The target is the tRNA threonylcarbamoyladenosine biosynthesis protein TsaE, from Alphaproteobacteria.

Target sequence: MGNKEGGILRRDQLDEQAVARLGALLSSSLQPGDLITLSGTLGVGKSVMARAILRGLKVLDDIPSPTFTLVQHYPHAMIPAHHADLYRLQGGDDVLELGLEECLQEGILLVEWPERLGNINAISRLDIRLESAGDDMRHVVAMAQGSITQRLGSWPDLG

Starting minibinder sequence: RVRVRVIRIPFSDGTEFLKFIFEDEEISDEEQRRYLEILFEKFYNNLSLFEGDEKTVWVDPDDQ

Structure prediction before any mutation:
């Protein structure tokens, strides 16, 4: 039996463009079965990072916000990708009806506002927090569990 | 309590990835996440406490 691995990465004082660059870089480490969550206050840059990840996976068409549709699917991305926004999920709503476990089995699952996500089984996950640092800047902390941990430790030598 | 090997992996932009190898394979993913929160507070504010690229520490789930 192998050891349990985890990892932490932090970047401070990122403007919006730097958030997008980080999202693009993270996309190069993703594989089917990865769960990526994005948390932080409204307007902190979650959607900027989500779009950058999807662009890094070669989603070239429009990327509409899933705030009202709850889930958008990109089966023709470099890795099948599913983008969920749970902000509008109300009490009594059943997140299980969104089919997120099936999305995760077939590709990557990217979730904004993961507080309503519940217990989803992911053997590899990256939980990303964006915190305001003032002046339209933010700090980003990413916590890795499972196989994505090794992939992040092997990042190419890019700034 | 669990014993954790902490490995510093420097990136070219001057930031670091901290990899944590937990010496208890039976911890749940939820327990591991709690340990990761503790390790974040302990090490990212005090990175000067490292000597070299690797260190082994004990982490207590009751630490705050």
């Amino acid at each position: 039996m192998g050891n349990k691995e985890g990892g932490i990465l932090r970047r401070d004082q990122l403007d919006e463009q730097a958030v997008a660059r980080l999202g693009a870089l993270l996309s190069s480490s993703l594989q089917p079965g990865d769960l990526i969550t994005l948390s932080g206050t409204l307007g902190v840059g979650k959607s900027v990072m989500a779009r950058a990840i999807l662009r890094g996976l070669k989603v070239l068409d429009d990327i509409p916000s899933p705030t009202f549709t709850l889930v958008q699917h990109y089966p023709h991305a470099m890795i099948p990708a599913h983008h969920a926004d749970l902000y509008r999920l109300q009490g009594g709503d059943d997140v299980l009806e969104l089919g997120l476990e099936e999305c995760l089995q077939e590709g990557i699952l990217l979730v904004e506002w993961p507080e309503r996500l519940g217990n989803i089984n992911a053997i590899s996950r990256l939980d990303i927090r964006l915190e305001s640092a003032g002046d339209d800047m933010r700090h980003v902390v990413a916590m890795a569990q499972g196989s994505i941990t090794q992939r992040l430790g092997s990042w190419p030598d890019l700034g | 309590r669990v014993r954790v090997r902490v490995i510093r992996i420097p990136f070219s932009d001057g930031t670091e990835f901290l990899k944590f190898i937990f010496e208890d394979e039976e911890i749940s993913d939820e327990e591991q996440r709690r340990y990761l929160e503790i390790l974040f507070e302990k090490f990212y504010n005090n990175l000067s406490l490292f000597e070299g690229d690797e260190k082994t520490v004990w982490v207590d789930p009751d630490d705050q």

Every structure and binding outcome here is computed, and none has been measured.

What happens when the starting binder, the first template, takes S12->K, F17->S and R33->Y together? Computed binding goes down sharply, and the template stays. On the binder's second strand, F17 lies against target G7, I8, L9, T149, L152 and G153, whereas serine reaches only L9. In the binder's helix, Y33 gives up a salt bridge to target D127, and loop residue K12 loses a hydrogen bond to target G159. Removing the ring from a broad hydrophobic patch is the likeliest cost, though the edits are not tested separately.

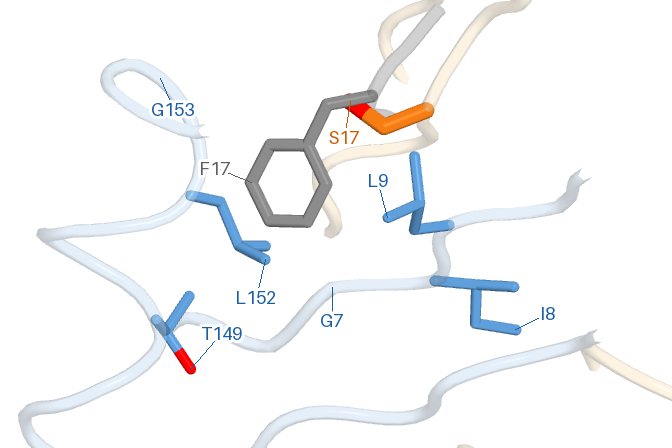
F17->S is shown near target L9, T149 and L152, with the old side chain gray, the new one orange and the target's residues blue. These views use one predicted model apiece and draw its polar contacts as dashes; only those that persist from model to model count as bonds in the text.

How do Q32->V and L36->I fare in the binder's helix? Computed binding holds about level, so neither is kept. Valine still rests on target K4 and Q145 but cannot make glutamine's hydrogen bonds to Q145 and the E5 backbone. Isoleucine stays against target G6 and I8 while trading Q145 for M143. Nonpolar packing may be enough here.

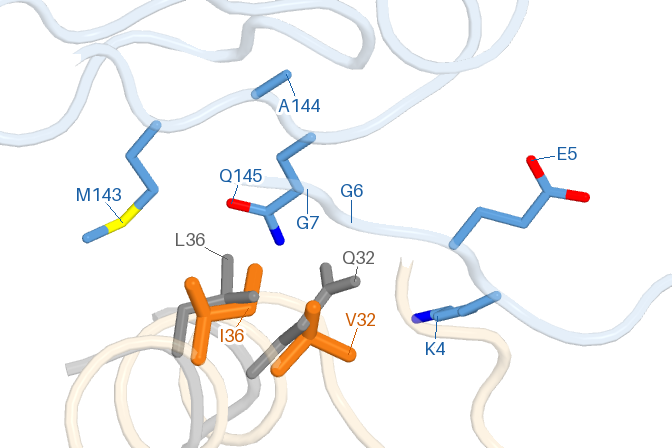
Q32->V and L36->I are shown with target K4, G6, M143 and Q145.

What does K19->N do on the second strand? It makes no real difference in silico, and the template is unchanged. The lysine leans on target T149, while the shorter asparagine hydrogen-bonds to target E5. One modest contact appears to stand in for another.

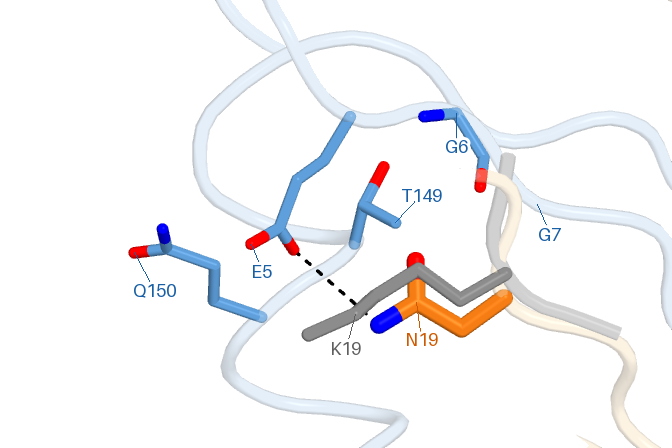
K19->N is shown with target E5 and T149.

And I21->Y, further along that strand? The result is an equivalent predicted binder and is set aside. Isoleucine touches target N3 and E5, and tyrosine only E5, so the larger ring finds no extra surface to cover.

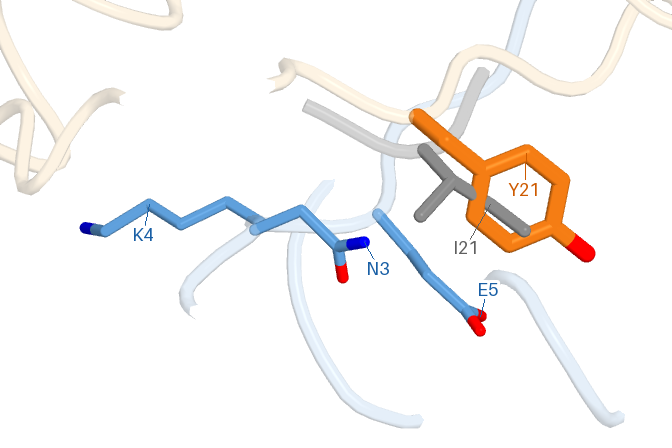
I21->Y is shown beside target N3, K4 and E5.

What comes of combining D13->W, L18->Y and E25->L? This design underperforms in silico and is dropped. Loop residue W13 spreads over target R11, A18, R21, L22 and L25, but forfeits aspartate's salt bridge to R11. Y18 keeps its backbone pairing with target I8. In another loop, the binder's L25 leaves target G2 and N3 and only grazes K4, with which binder I27 also loses contact. The added hydrophobic surface may not repay these losses, though no single edit can be blamed.

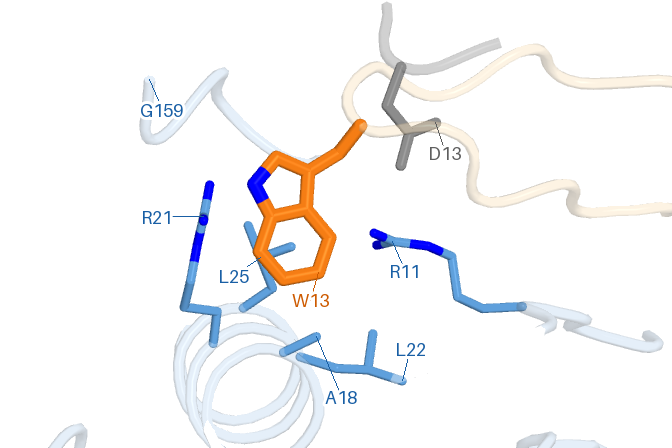
D13->W is shown with target R11, A18, R21, L22 and L25.

What about E37->I in the helix? Computed binding scarcely moves, and the template stands. Glutamate forms a salt bridge with target R129 and lies on M143; isoleucine loses the bridge and hardly reaches M143. Binder L36 picks up contact with M143, and the bridge seems dispensable, as exposed ones often are.

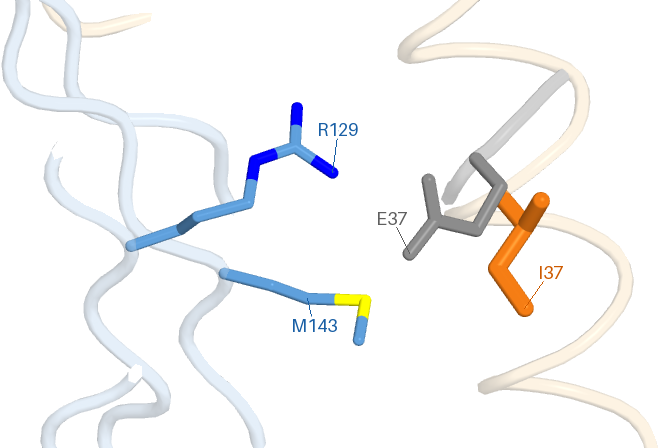
E37->I is shown with target R129 and M143.

How does the pair E25->W and E37->Q compare? It performs on a par with the template in silico and is not carried forward. Tryptophan shifts the loop's contacts from target G2 and N3 to M1 and G2, at a chain end that probably offers no firm pocket. Glutamine again gives up the bridge to target R129, supporting the idea that position 37 needs no charge.

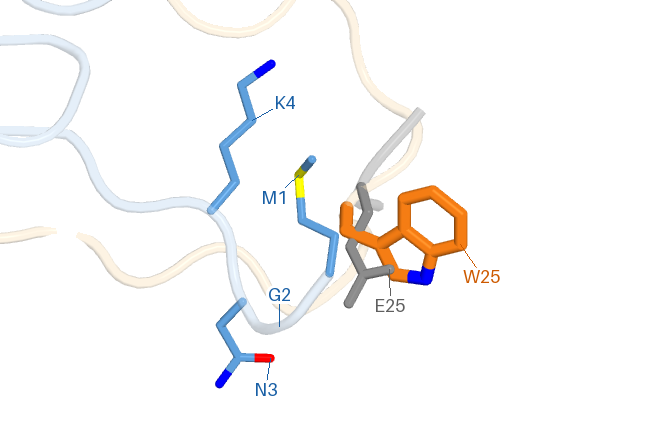
E25->W is shown with target residues M1 to K4.

What is the effect of E16->R on the second strand? It is predicted to leave binding much as it is, so E16 remains. Glutamate only skims target I8, L9 and R10, while the arginine pairs backbone to backbone with R10. That bond does not involve the new side chain, and it brings no evident gain.

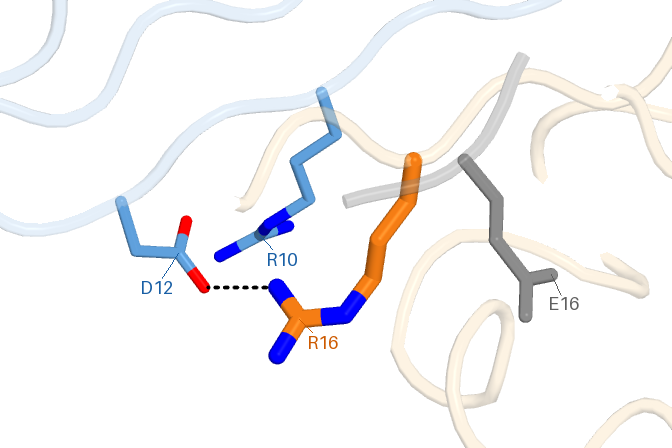
E16->R is shown near target R10 and D12.

Where do E16->V, I21->T and E25->D lead together? Computed binding goes up, and this design becomes the template. V16 pairs with the backbone of target R10, T21 touches target E5 but no longer N3, and D25 moves from target G2 and N3 to M1. Since R16 makes the same backbone bond without benefit, the contacts do not readily explain the gain. Valine and threonine both favor strands and may steady the binder's pairing edge, but the credit belongs to the three edits as a set.

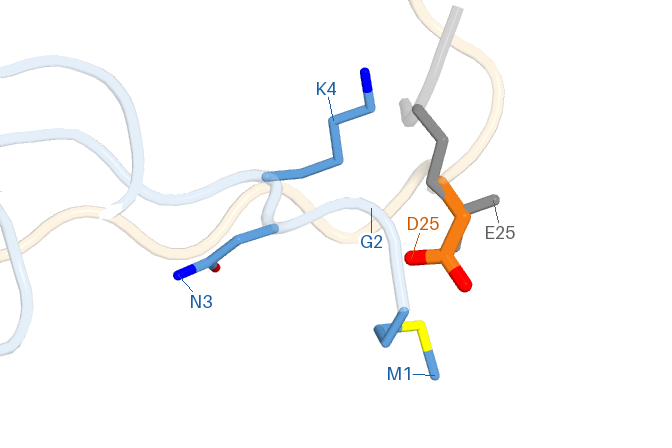
E25->D is shown with target M1, G2 and N3.

What do F20->L and Q32->V do to this template? They are predicted to boost binding, and both are kept. On the second strand, L20 retains the backbone bond to target G6 and lies against G6 and I8, releasing G7. V32 trades glutamine's hydrogen bonds for packing on target K4 and Q145. Nearby, binder K19 gains a salt bridge to target E5 and D24 a backbone hydrogen bond to target N3, while binder F17 and K19 leave target T149. Smaller side chains may let the strand settle differently. Q32->V brought no gain alongside L36->I, which points toward leucine 20 without isolating it.

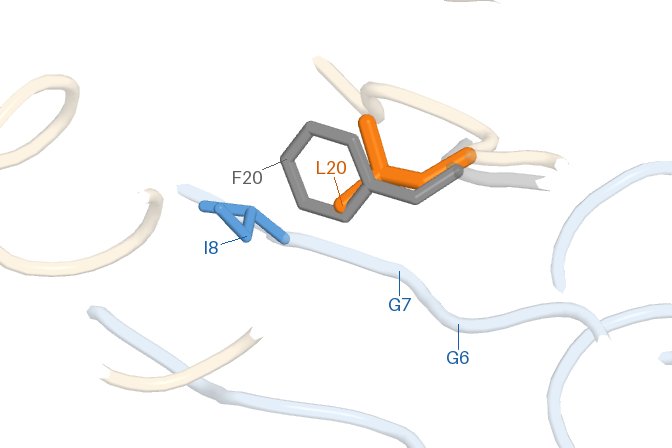
F20->L is shown against target G6, G7 and I8.

What follows from Y44->N, far along the helix? The variant is a better predicted binder and takes over as the template. In the previous template, tyrosine hydrogen-bonds to target E131, lies against E131 and V141, and has a backbone hydrogen bond to R10. Asparagine lets go of E131, keeps V141 and hydrogen-bonds to R10. This edit acts alone, so the gain is its own; a compact polar side chain plausibly suits the space beside the arginine better than a bulky ring.

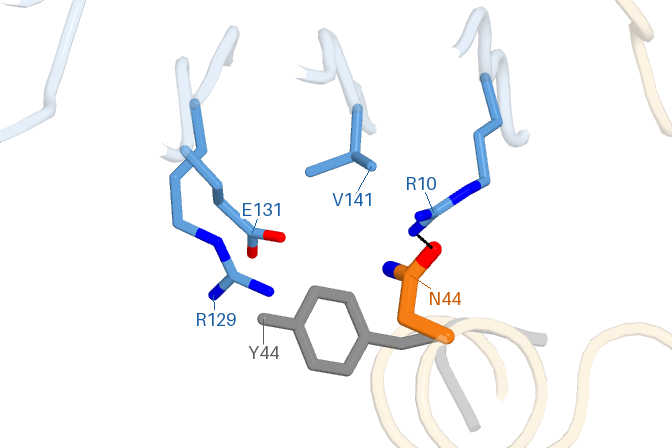
Y44->N is shown with target R10, E131 and V141.

How does the template respond to L20->F with I27->L? Computed binding goes down, and both edits are discarded. Phenylalanine regains target G7, but the side chains of binder L18 and L36 come off target I8, and binder D24 loses its bond to target N3. In the loop, L27 barely reaches target K4, on which isoleucine rests. The ring may crowd its neighbors away from I8, though the loop edit could also contribute.

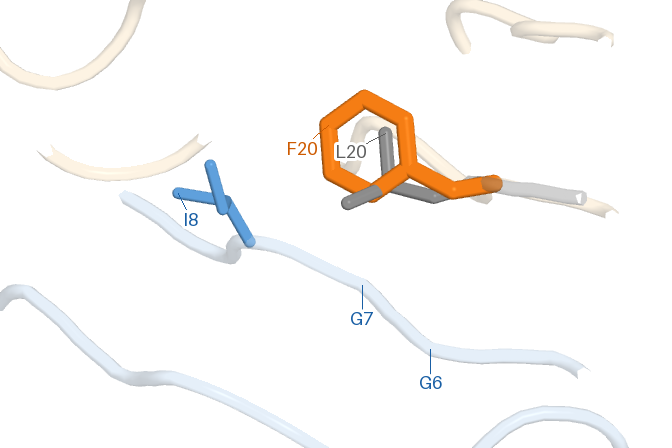
L20->F is shown with target G6, G7 and I8.

And if L20->F is paired with F11->K instead? This is a poorer predicted binder, so the template holds. On the first strand, K11 keeps phenylalanine's contact with target W155 and adds hydrogen bonds to the backbone of target L152 and G153. With F20, the same contacts to target I8 and N3 disappear as in the previous step. The repeated pattern suggests that the ring at position 20 is responsible.

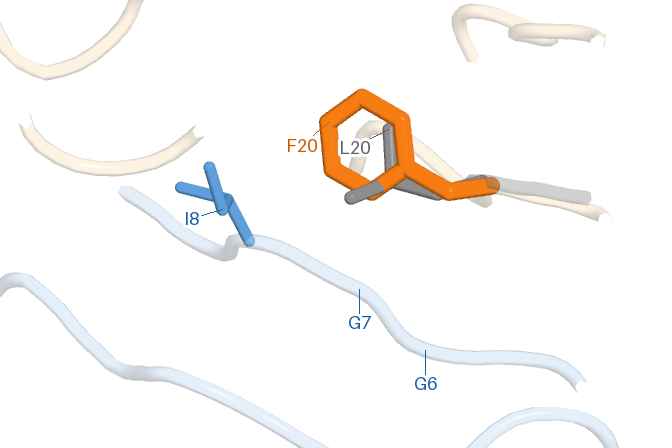
L20->F, here made alongside F11->K, is shown with target G6, G7 and I8.

What do F11->K, S12->G and L18->Y yield together? Predicted binding is about unchanged, and none is adopted. K11 lies on target W155 and hydrogen-bonds to the backbone of L152, G153 and W155, perhaps making up for the lost ring. Binder position 12 has no lasting target contact either way, and Y18 preserves leucine's pairing and packing with target I8. Binder L36 loses I8 here too, so that loss alone need not be costly. The tolerance of K11 casts further suspicion on F20 in the previous step.

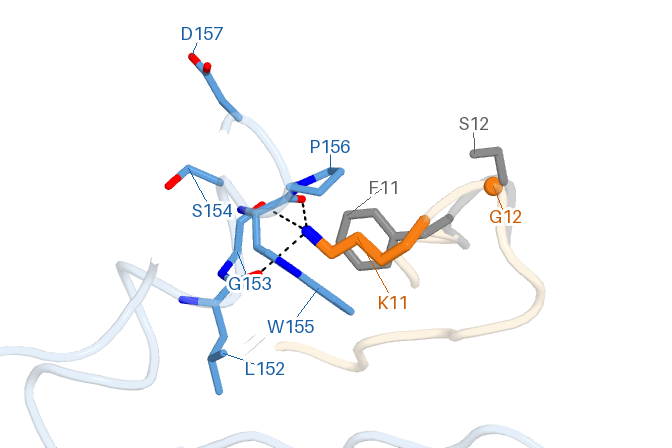
F11->K and S12->G are shown near target L152, G153, W155 and D157.

What happens with E37->R, F40->E and N44->V along the helix? The combination is predicted to diminish binding and is not kept. R37 touches target M143 just as glutamate does. F40 covers target I8, R129, V141, A142 and M143; E40 keeps I8, V141 and M143 and forms a salt bridge with R129, but puts a charge on a largely hydrophobic patch. V44 still meets target V141 and has a backbone hydrogen bond to R10, yet lacks asparagine's polar side chain. Since position 37 has tolerated other edits, 40 and 44 are the likelier causes.

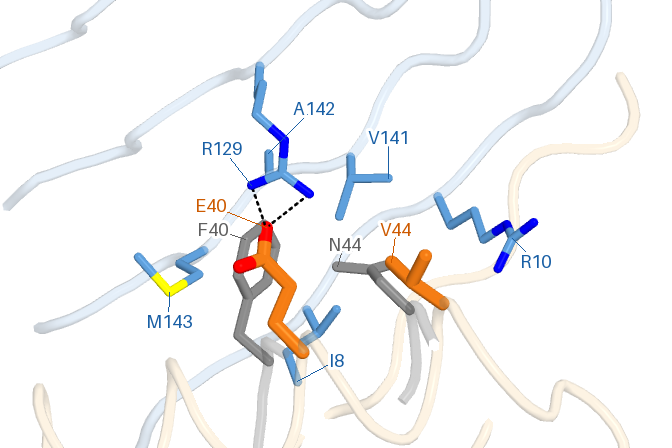
F40->E and N44->V are shown with target I8, R10, R129, V141 and M143.

What does I9->L change on the first strand? Computed binding stays essentially where it is, and so does the template. Isoleucine only brushes target G153 and leucine makes no lasting contact, so this conservative swap lies at the margin of the interface.

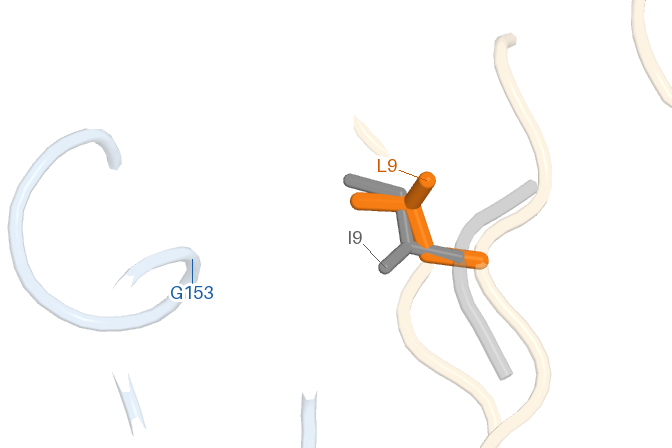
I9->L is shown near target G153.

Which design comes out best overall? It is the template carrying E16->V, F20->L, I21->T, E25->D, Q32->V and Y44->N, a far better predicted binder than the start, with a confidently modelled interface.

Final sequence: RVRVRVIRIPFSDGTVFLKLTFEDDEISDEEVRRYLEILFEKFNNNLSLFEGDEKTVWVDPDDQ

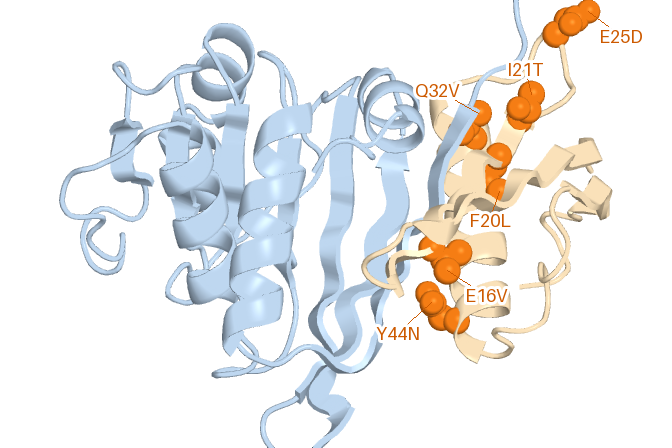
The whole final complex is shown with the target pale blue, the binder pale orange and the side chains that differ from the start as orange spheres.

What does this target want from a binder? The predictions favor a strand whose backbone pairs, through binder positions 16, 18, 20 and 22, with target R10, I8, G6 and K4. Along it they favor a large hydrophobic residue at 17, facing target L9 and L152, and leucine over phenylalanine at 20. Strand-friendly V16 and T21 belong to a successful set that also includes D25.

On the helix, the favored design has valine at 32, an aliphatic residue at 36, phenylalanine at 40 over target I8, V141 and M143, and small, polar asparagine at 44 beside target R10. Around these, binder D13, K19, D29, R33 and E41 form salt bridges with target R11, E5, K4, D127 and R129, respectively, though their individual worth is not established. Binder positions 9, 19, 21 and 37 accept single edits with little predicted effect.

The changes to avoid, each seen only within a combination predicted to bind less well, are shrinking F17 to serine, returning a ring to position 20, putting a charge at 40, and replacing D13 with tryptophan even though it covers more of the target.